Our target is a response regulator from a Deltaproteobacteria bacterium.

Its sequence, which may cover just one domain, is: MERPVRVLIIDDDEIFCRLLAEILEGRGIEVVWTTDGMVGYEMSLYQPYNLFILDERMPLVLGTELADDLKKDNPDAKIILTSAFADEALRKRSQGLGVPLLSKPFSAKRLLEVVENTLGDTKPHGN

Our starting minibinder is: MSEAIERLLDELEKRGGKMARMRVLLARKTIKVLEEHGKEEKIEEVARLVEERDSERLVKYAKEALGEEAFFEMAEEYREEFFGR

Predicted complex (target, then binder):
Amino acid sequence: MERPVRVLIIDDDEIFCRLLAEILEGRGIEVVWTTDGMVGYEMSLYQPYNLFILDERMPLVLGTELADDLKKDNPDAKIILTSAFADEALRKRSQGLGVPLLSKPFSAKRLLEVVENTLGDTKPHGN
Amino acid sequence: MSEAIERLLDELEKRGGKMARMRVLLARKTIKVLEEHGKEEKIEEVARLVEERDSERLVKYAKEALGEEAFFEMAEEYREEFFGR
Repeated sequence: MERPVRVLIIDDDEIFCRLLAEILEGRGIEVVWTTDGMVGYEMSLYQPYNLFILDERMPLVLGTELADDLKKDNPDAKIILTSAFADEALRKRSQGLGVPLLSKPFSAKRLLEVVENTLGDTKPHGN
Repeated sequence: MSEAIERLLDELEKRGGKMARMRVLLARKTIKVLEEHGKEEKIEEVARLVEERDSERLVKYAKEALGEEAFFEMAEEYREEFFGR
């Protein structure tokens, strides 16, 4: 049995977390989410995830701060940053980290496109 | 802050990794604000939550005990001190 893709969502908007989880779970993705950046950071240290979807603006931990630490620990970490306040500084920081930035609001279609592109779909060889 | 709580936080920080340092710093910042607002009766719960390593309840308690405004002000100082931003 193939293991499902596992995603950690960290965003202080619980309704948004639940919406994203529903969209992704509809595609067979296993989702864990939390509304607290410190708790989310702790989760990232104890469990492996294939993808992190991080909101930028959270009280105790900024999404770019968490992304920076994740990349230092695992340069191959797959991360999507999200923000309702995507200004030039955040875009440059996202580019410097090598992670896509998804400006809120976004459609379910756009979310799934970015997720699939970021994961780099594993294609079976015809062996 | 009582000497007993100070020793507890020092011990937890000394022996812990990054998560322990994060929890201890949050506790110290929260306790400082509680003392400034005359809410000393809430300090022991903060210390208990740090000792139990319950990050989720610690954050929730800090927000509820300080109120949203004071919590966000403290959180900015927290980020600057812990992450250097």

Every structure and every effect on binding described here comes from computer prediction, not from laboratory measurement.

We begin with F72R. The binder's Phe72, in its fifth helix, rests against Pro59 in a target loop. By the model's reckoning, this variant is a far weaker binder than the running best, for now the starting design. It cannot be placed on the target with confidence. Losing an aromatic ring beside proline may matter, but we have no reliable contacts to check.

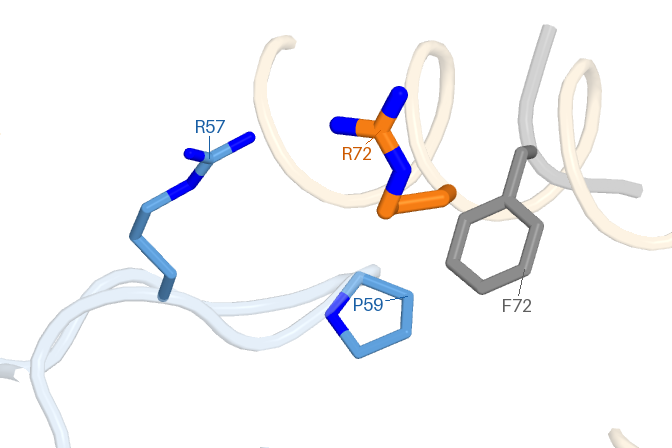
F72R laid onto the earlier design's pose near target Arg57 and Pro59, with the old side chain gray, the new one orange and target residues blue. Throughout, dashed lines are the polar contacts of just the one model drawn; some don't hold up in repeat predictions, and the text doesn't count them.

Next door is F71N, where the binder's Phe71 touches both Pro59 and Leu60 of that loop. The substitution may render the binder far less potent than the running best. Again, no dependable complex emerges. A small, polar asparagine is probably a poor cover for two nonpolar side chains.

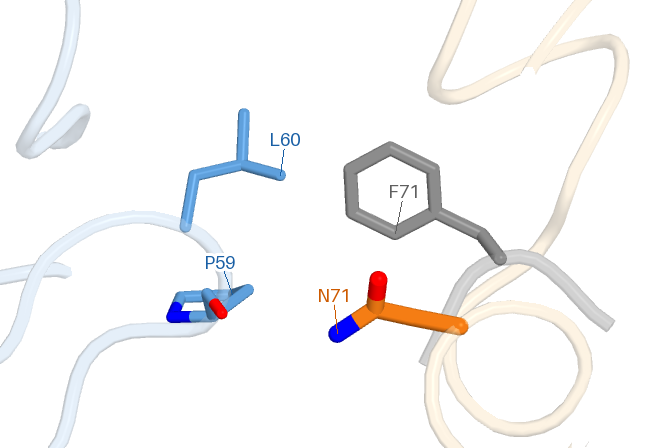
F71N laid onto the earlier design's pose, with target Pro59 and Leu60.

Now to the second helix, for K18Y. The binder's Lys18 lies against target Tyr41, hydrogen-bonds to it, and forms a salt bridge with target Asp69. When binding is evaluated, the substitution is predicted to hurt it badly. The binding geometry becomes uncertain. Tyrosine can donate a hydrogen bond, but it has no positive charge to offer the aspartate, which may be the problem.

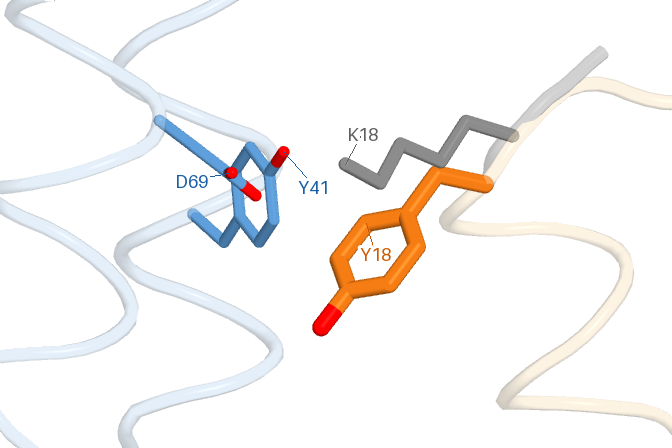
K18Y laid onto the earlier design's pose, with target Tyr41 and Asp69.

One residue along, we try M19L. The binder's Met19 touches Met38, Glu42 and Leu45 on a target helix. The likely effect is that predicted binding gets stronger, so this variant becomes the running best. Of those partners, Leu19 keeps only Glu42, while the binder's Arg85 gains a salt bridge to target Glu65. Leucine favors helices and is less flexible than methionine, so it may seat the binder a little differently, though the local contacts do not explain the gain.

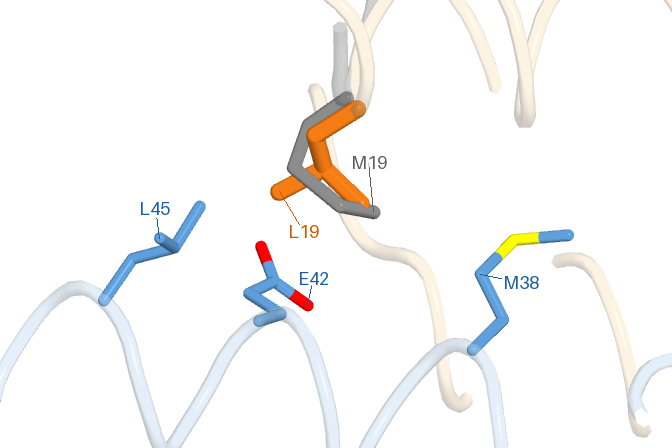
M19L with target Met38, Glu42 and Leu45.

With Leu19 in place, we return to F72R, where the binder's phenylalanine still touches target Pro59. Against the running best, the prediction comes out about even, and we keep Phe72. Arg72 trades the proline contact for a salt bridge with target Asp12, and the binder's Tyr78 picks up target Met38. Those gains may offset the loss. Notice that the same substitution fared very differently before: its effect seems to depend on the rest of the binder.

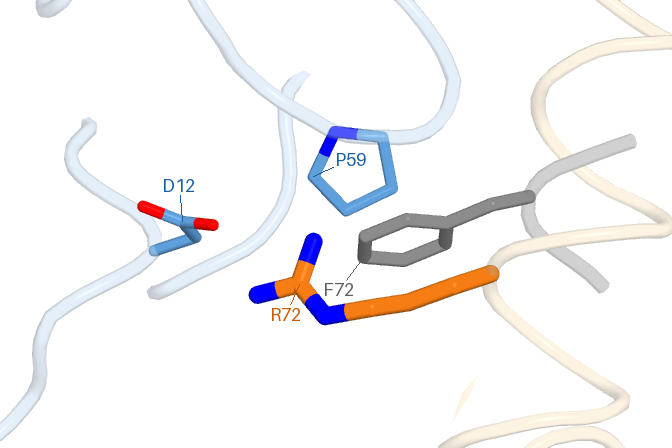
F72R with target Asp12 and Pro59.

The next trial is K18L. In the running best, the binder's Lys18 makes its salt bridge with target Asp69. The model reckons this variant a much weaker binder. Leu18 touches target Tyr41, but the bridge is gone. So are the binder's Glu56 contact with target Val39 and its Arg85 bridge to target Glu65. A nonpolar contact apparently cannot replace the charge pair.

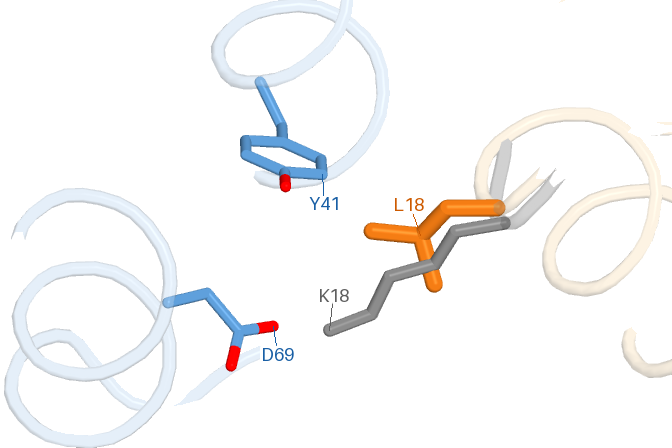
K18L with target Tyr41 and Asp69.

Consider M22L, also in the second helix, where the binder's Met22 lies across target Met38 and Tyr41. This may leave the binder far less potent, the prediction says. Leu22 keeps Tyr41 but loses Met38. Other contacts shuffle too: the binder's Arg23 and Val59 gain Met38, while its Ser55 loses it. I would infer that methionine's long, unbranched chain spans the two target residues in a way leucine cannot.

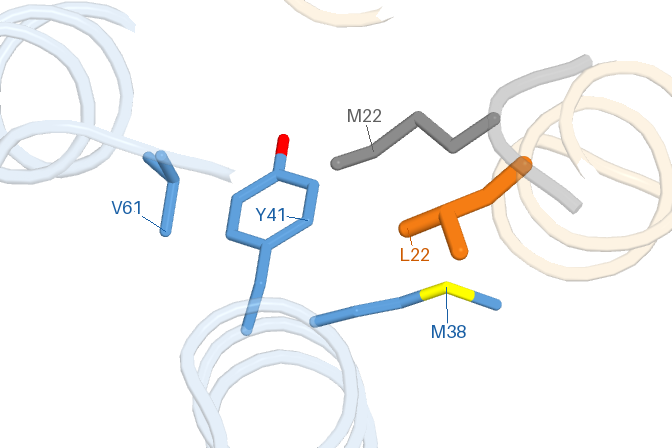
M22L with target Met38, Tyr41 and Val61.

With A70E we come to a fifth-helix alanine that makes no lasting contact with the target. The computed evaluation finds that it neither helps nor hurts appreciably, so Ala70 stays. Glu70 also finds no steady partner, although the binder's Ala75 loses touch with target Leu60. A charge is presumably tolerated here because it sits outside the interface.

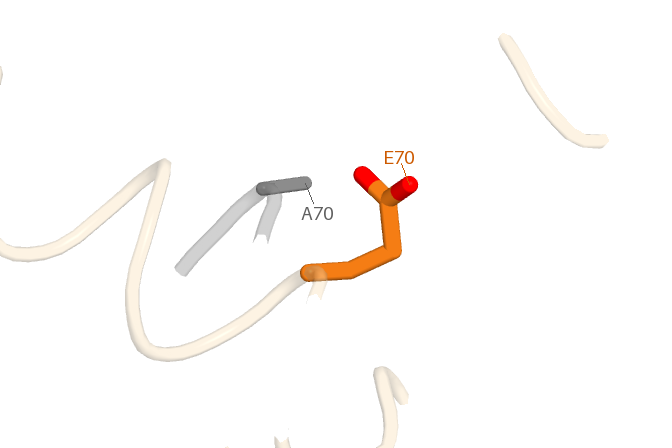
A70E, with no target residue close enough to be drawn.

Now the fourth helix, and S55E. The binder's Ser55 sits against target Met38 and hydrogen-bonds to target Glu42. The expected effect is that binding gets much weaker. Glu55 still touches Met38, but it brings a negative charge close to Glu42. The binder's Arg23 loses its salt bridge to that glutamate, and its Ala75 loses target Leu60. Replacing a hydrogen bond with repulsion is a plausible cause.

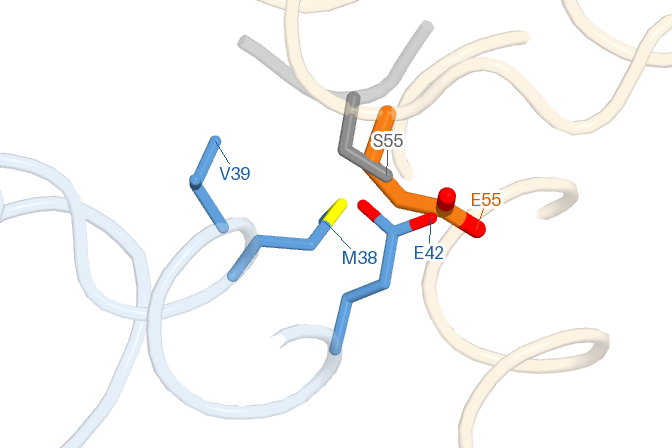
S55E with target Met38, Val39 and Glu42.

S55H replaces the same serine, with its Met38 contact and Glu42 hydrogen bond. Set against the running best, it is predicted to bind far worse. The model settles on no trustworthy arrangement. Histidine can donate a hydrogen bond and carries no negative charge, so size may be an issue here too.

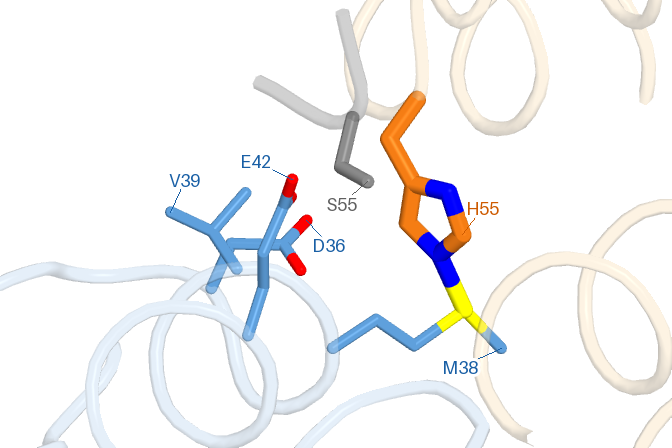
S55H with target Asp36, Met38, Val39 and Glu42.

Back in the fifth helix, we try Y78R. The binder's Tyr78 leans on target Leu60. By the model's estimate, this variant is a far weaker binder than the running best. Its position on the target is unresolved. A broad aromatic ring probably covers leucine better than a flexible, charged chain does.

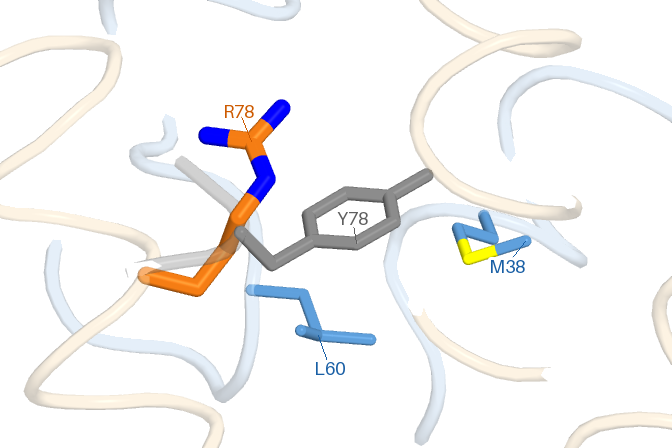
Y78R with target Met38 and Leu60.

F71I revisits the binder's phenylalanine over target Pro59 and Leu60. The prediction is that it may make the binder much less potent. There is no reliable complex to inspect. Isoleucine is hydrophobic, yet it fares poorly just as asparagine did, which suggests that the size and flat shape of the ring matter.

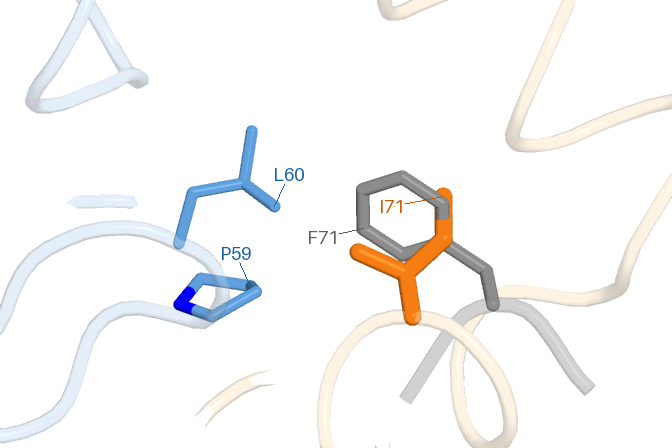
F71I laid onto the earlier design's pose, with target Pro59 and Leu60.

One helical turn along comes A75E. The binder's Ala75 also nestles against target Pro59 and Leu60. Evaluated by the model, the substitution hurts binding severely. Glu75 keeps both contacts and even adds a hydrogen bond to the Leu60 backbone, so the contacts alone do not explain this. Perhaps one hydrogen bond cannot repay the cost of squeezing a charged group into a nonpolar spot.

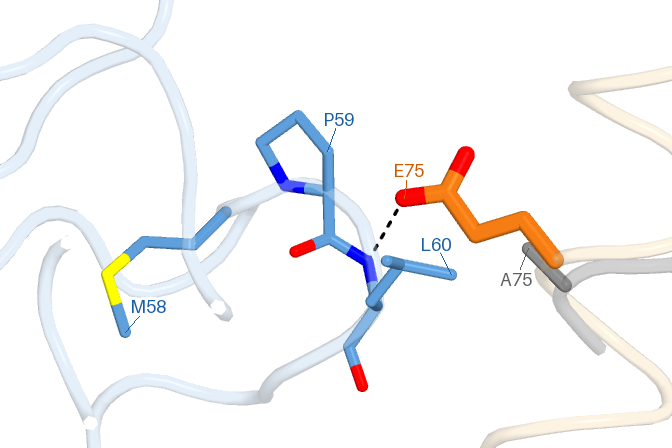
A75E with target Met58, Pro59 and Leu60.

A75R puts the opposite charge in place of that alanine beside Pro59 and Leu60. The likely effect, as computed, is much weaker binding. This time the model cannot dock the binder convincingly. With both charges disfavored, the position probably wants something small and nonpolar, although these trials cannot separate size from charge.

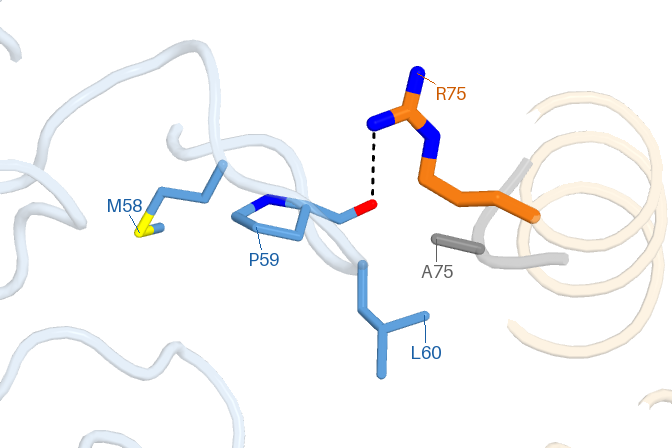
A75R with target Met58, Pro59 and Leu60.

We return to the binder's Ser55, the partner of target Met38 and Glu42, for S55Y. Compared with the running best, predicted binding is far worse. No clear binding mode appears. Tyrosine keeps a hydroxyl, but at the end of a long, rigid group. All three replacements are larger than serine, so limited room is a reasonable common explanation.

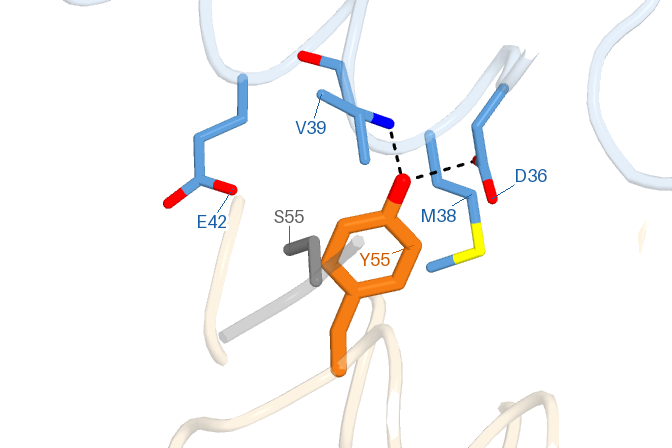
S55Y with target Asp36, Met38, Val39 and Glu42.

Next is K18F, at the binder's lysine that pairs with target Asp69. The model judges this variant a far weaker binder than the running best. Phe18 lies against target Tyr41 and makes no bridge to Asp69. As with leucine, touching the tyrosine does not seem to make up for the missing charge.

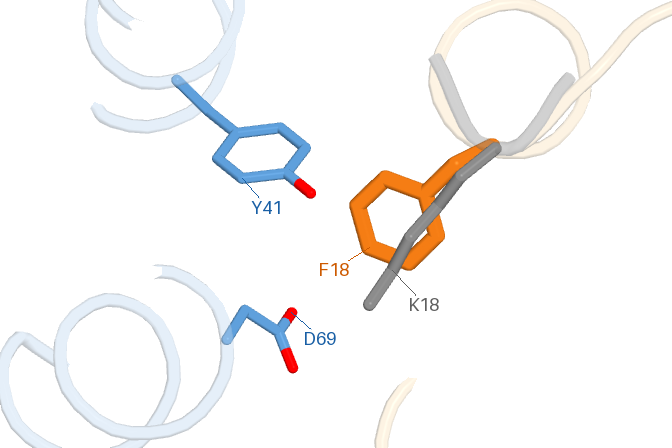
K18F with target Tyr41 and Asp69.

In L19K, we replace the binder's Leu19, which touches target Glu42. This is predicted to render the binder far less potent. Lys19 touches target Glu42 and Tyr46, but forms no salt bridge. The binder's Lys18 gains target Leu45, and target Met38 exchanges the binder's Ser55 for its Arg23 and Val59. The cause is unclear, though an unpaired charge may fit poorly here. A nearby acid does not guarantee that a lysine will pair with it.

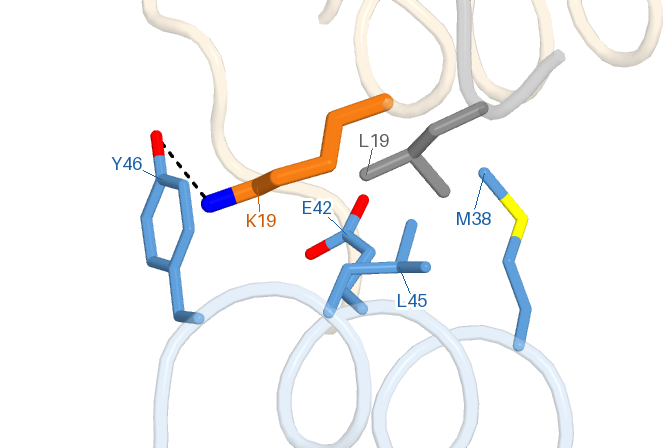
L19K with target Met38, Glu42, Leu45 and Tyr46.

Near the end of the fifth helix we try F83Y. The binder's Phe83 rests on target Val61 and Glu65. On evaluation, the substitution is predicted to help binding greatly, and it joins Leu19 in the running best. Tyr83 keeps both contacts, and now also touches and hydrogen-bonds to target Asp69. The binder's Tyr78 gains target Met38, while its Arg85 loses both the Glu65 bridge and an unfavorable proximity to target Arg93. The added hydroxyl is the likely reason, supplying a polar bond without giving up the ring.

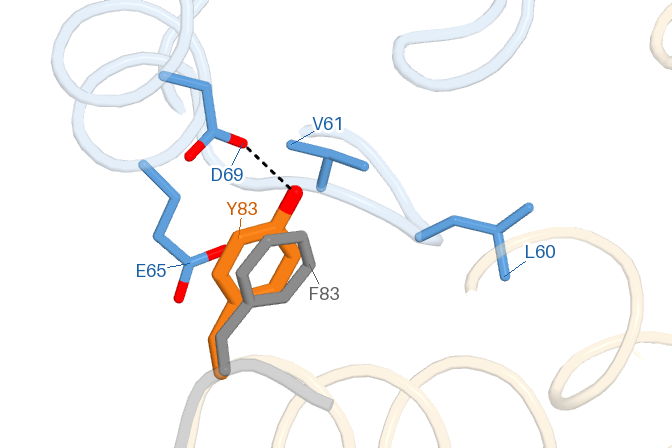
F83Y with target Leu60, Val61, Glu65 and Asp69.

On this new background comes K18V. The binder's Lys18 now touches target Tyr41 and Asp69, and still forms its salt bridge. The expected effect is that binding gets weaker. Val18 keeps only Tyr41. The binder's Ser55 also loses target Met38, and its Arg79 loses a hydrogen bond to the backbone of target Pro59. Even with Tyr83 available, Asp69 appears to want its positive partner.

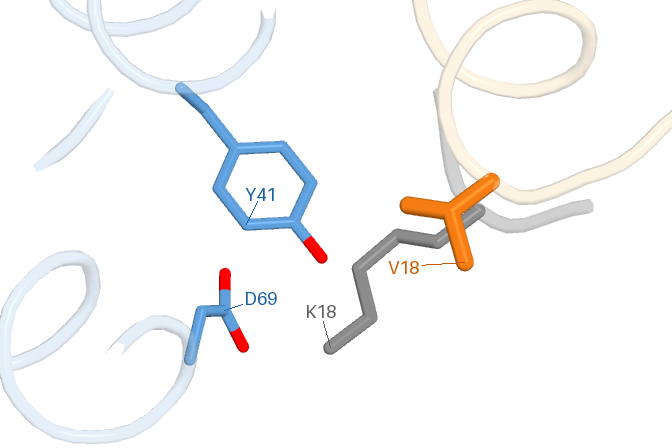
K18V with target Tyr41 and Asp69.

The best design overall therefore carries M19L and F83Y. It has a confidently modelled interface and is predicted to bind far better than the starting design.

Its sequence is: MSEAIERLLDELEKRGGKLARMRVLLARKTIKVLEEHGKEEKIEEVARLVEERDSERLVKYAKEALGEEAFFEMAEEYREEFYGR

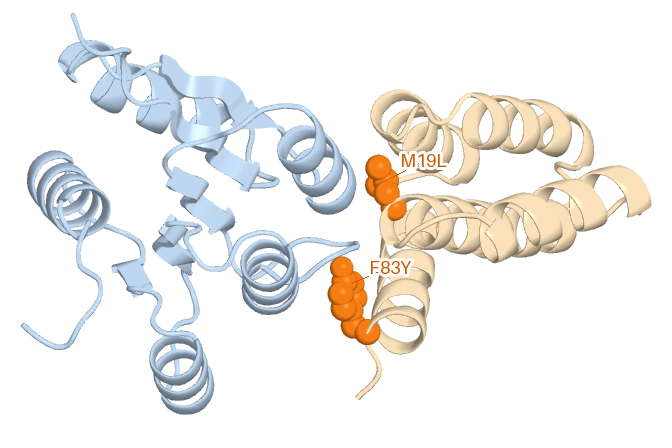
The whole final complex, with the target pale blue, the binder pale orange and the side chains that differ from the start as orange spheres.

So what does this target want? At its Pro59 and Leu60 loop, the predictions favor nonpolar cover from the binder's fifth helix: aromatic rings at Phe71 and Tyr78, with little Ala75 between them. Phe72 contributes too, although arginine is tolerated there with Leu19 present. Along the target helix bearing Met38 and Tyr41, they favor the binder's flexible Met22, and leucine over methionine or lysine at position 19.

The target's acids call for well-placed partners. For Asp69, the predictions favor the binder's positive Lys18 and the hydroxyl of Tyr83. For Glu42, they favor the small hydroxyl side chain of Ser55. The binder's Arg23 also bridges to Glu42, and its Arg79 bonds to the Pro59 backbone, but neither was varied.

What the predictions disfavor is removing the charge at binder position 18, enlarging 55 or making it acidic, putting long charged side chains at 75, and giving up the rings at 71 or 78. They favor keeping that fit intact and adding a polar bond where an existing side chain can already almost reach.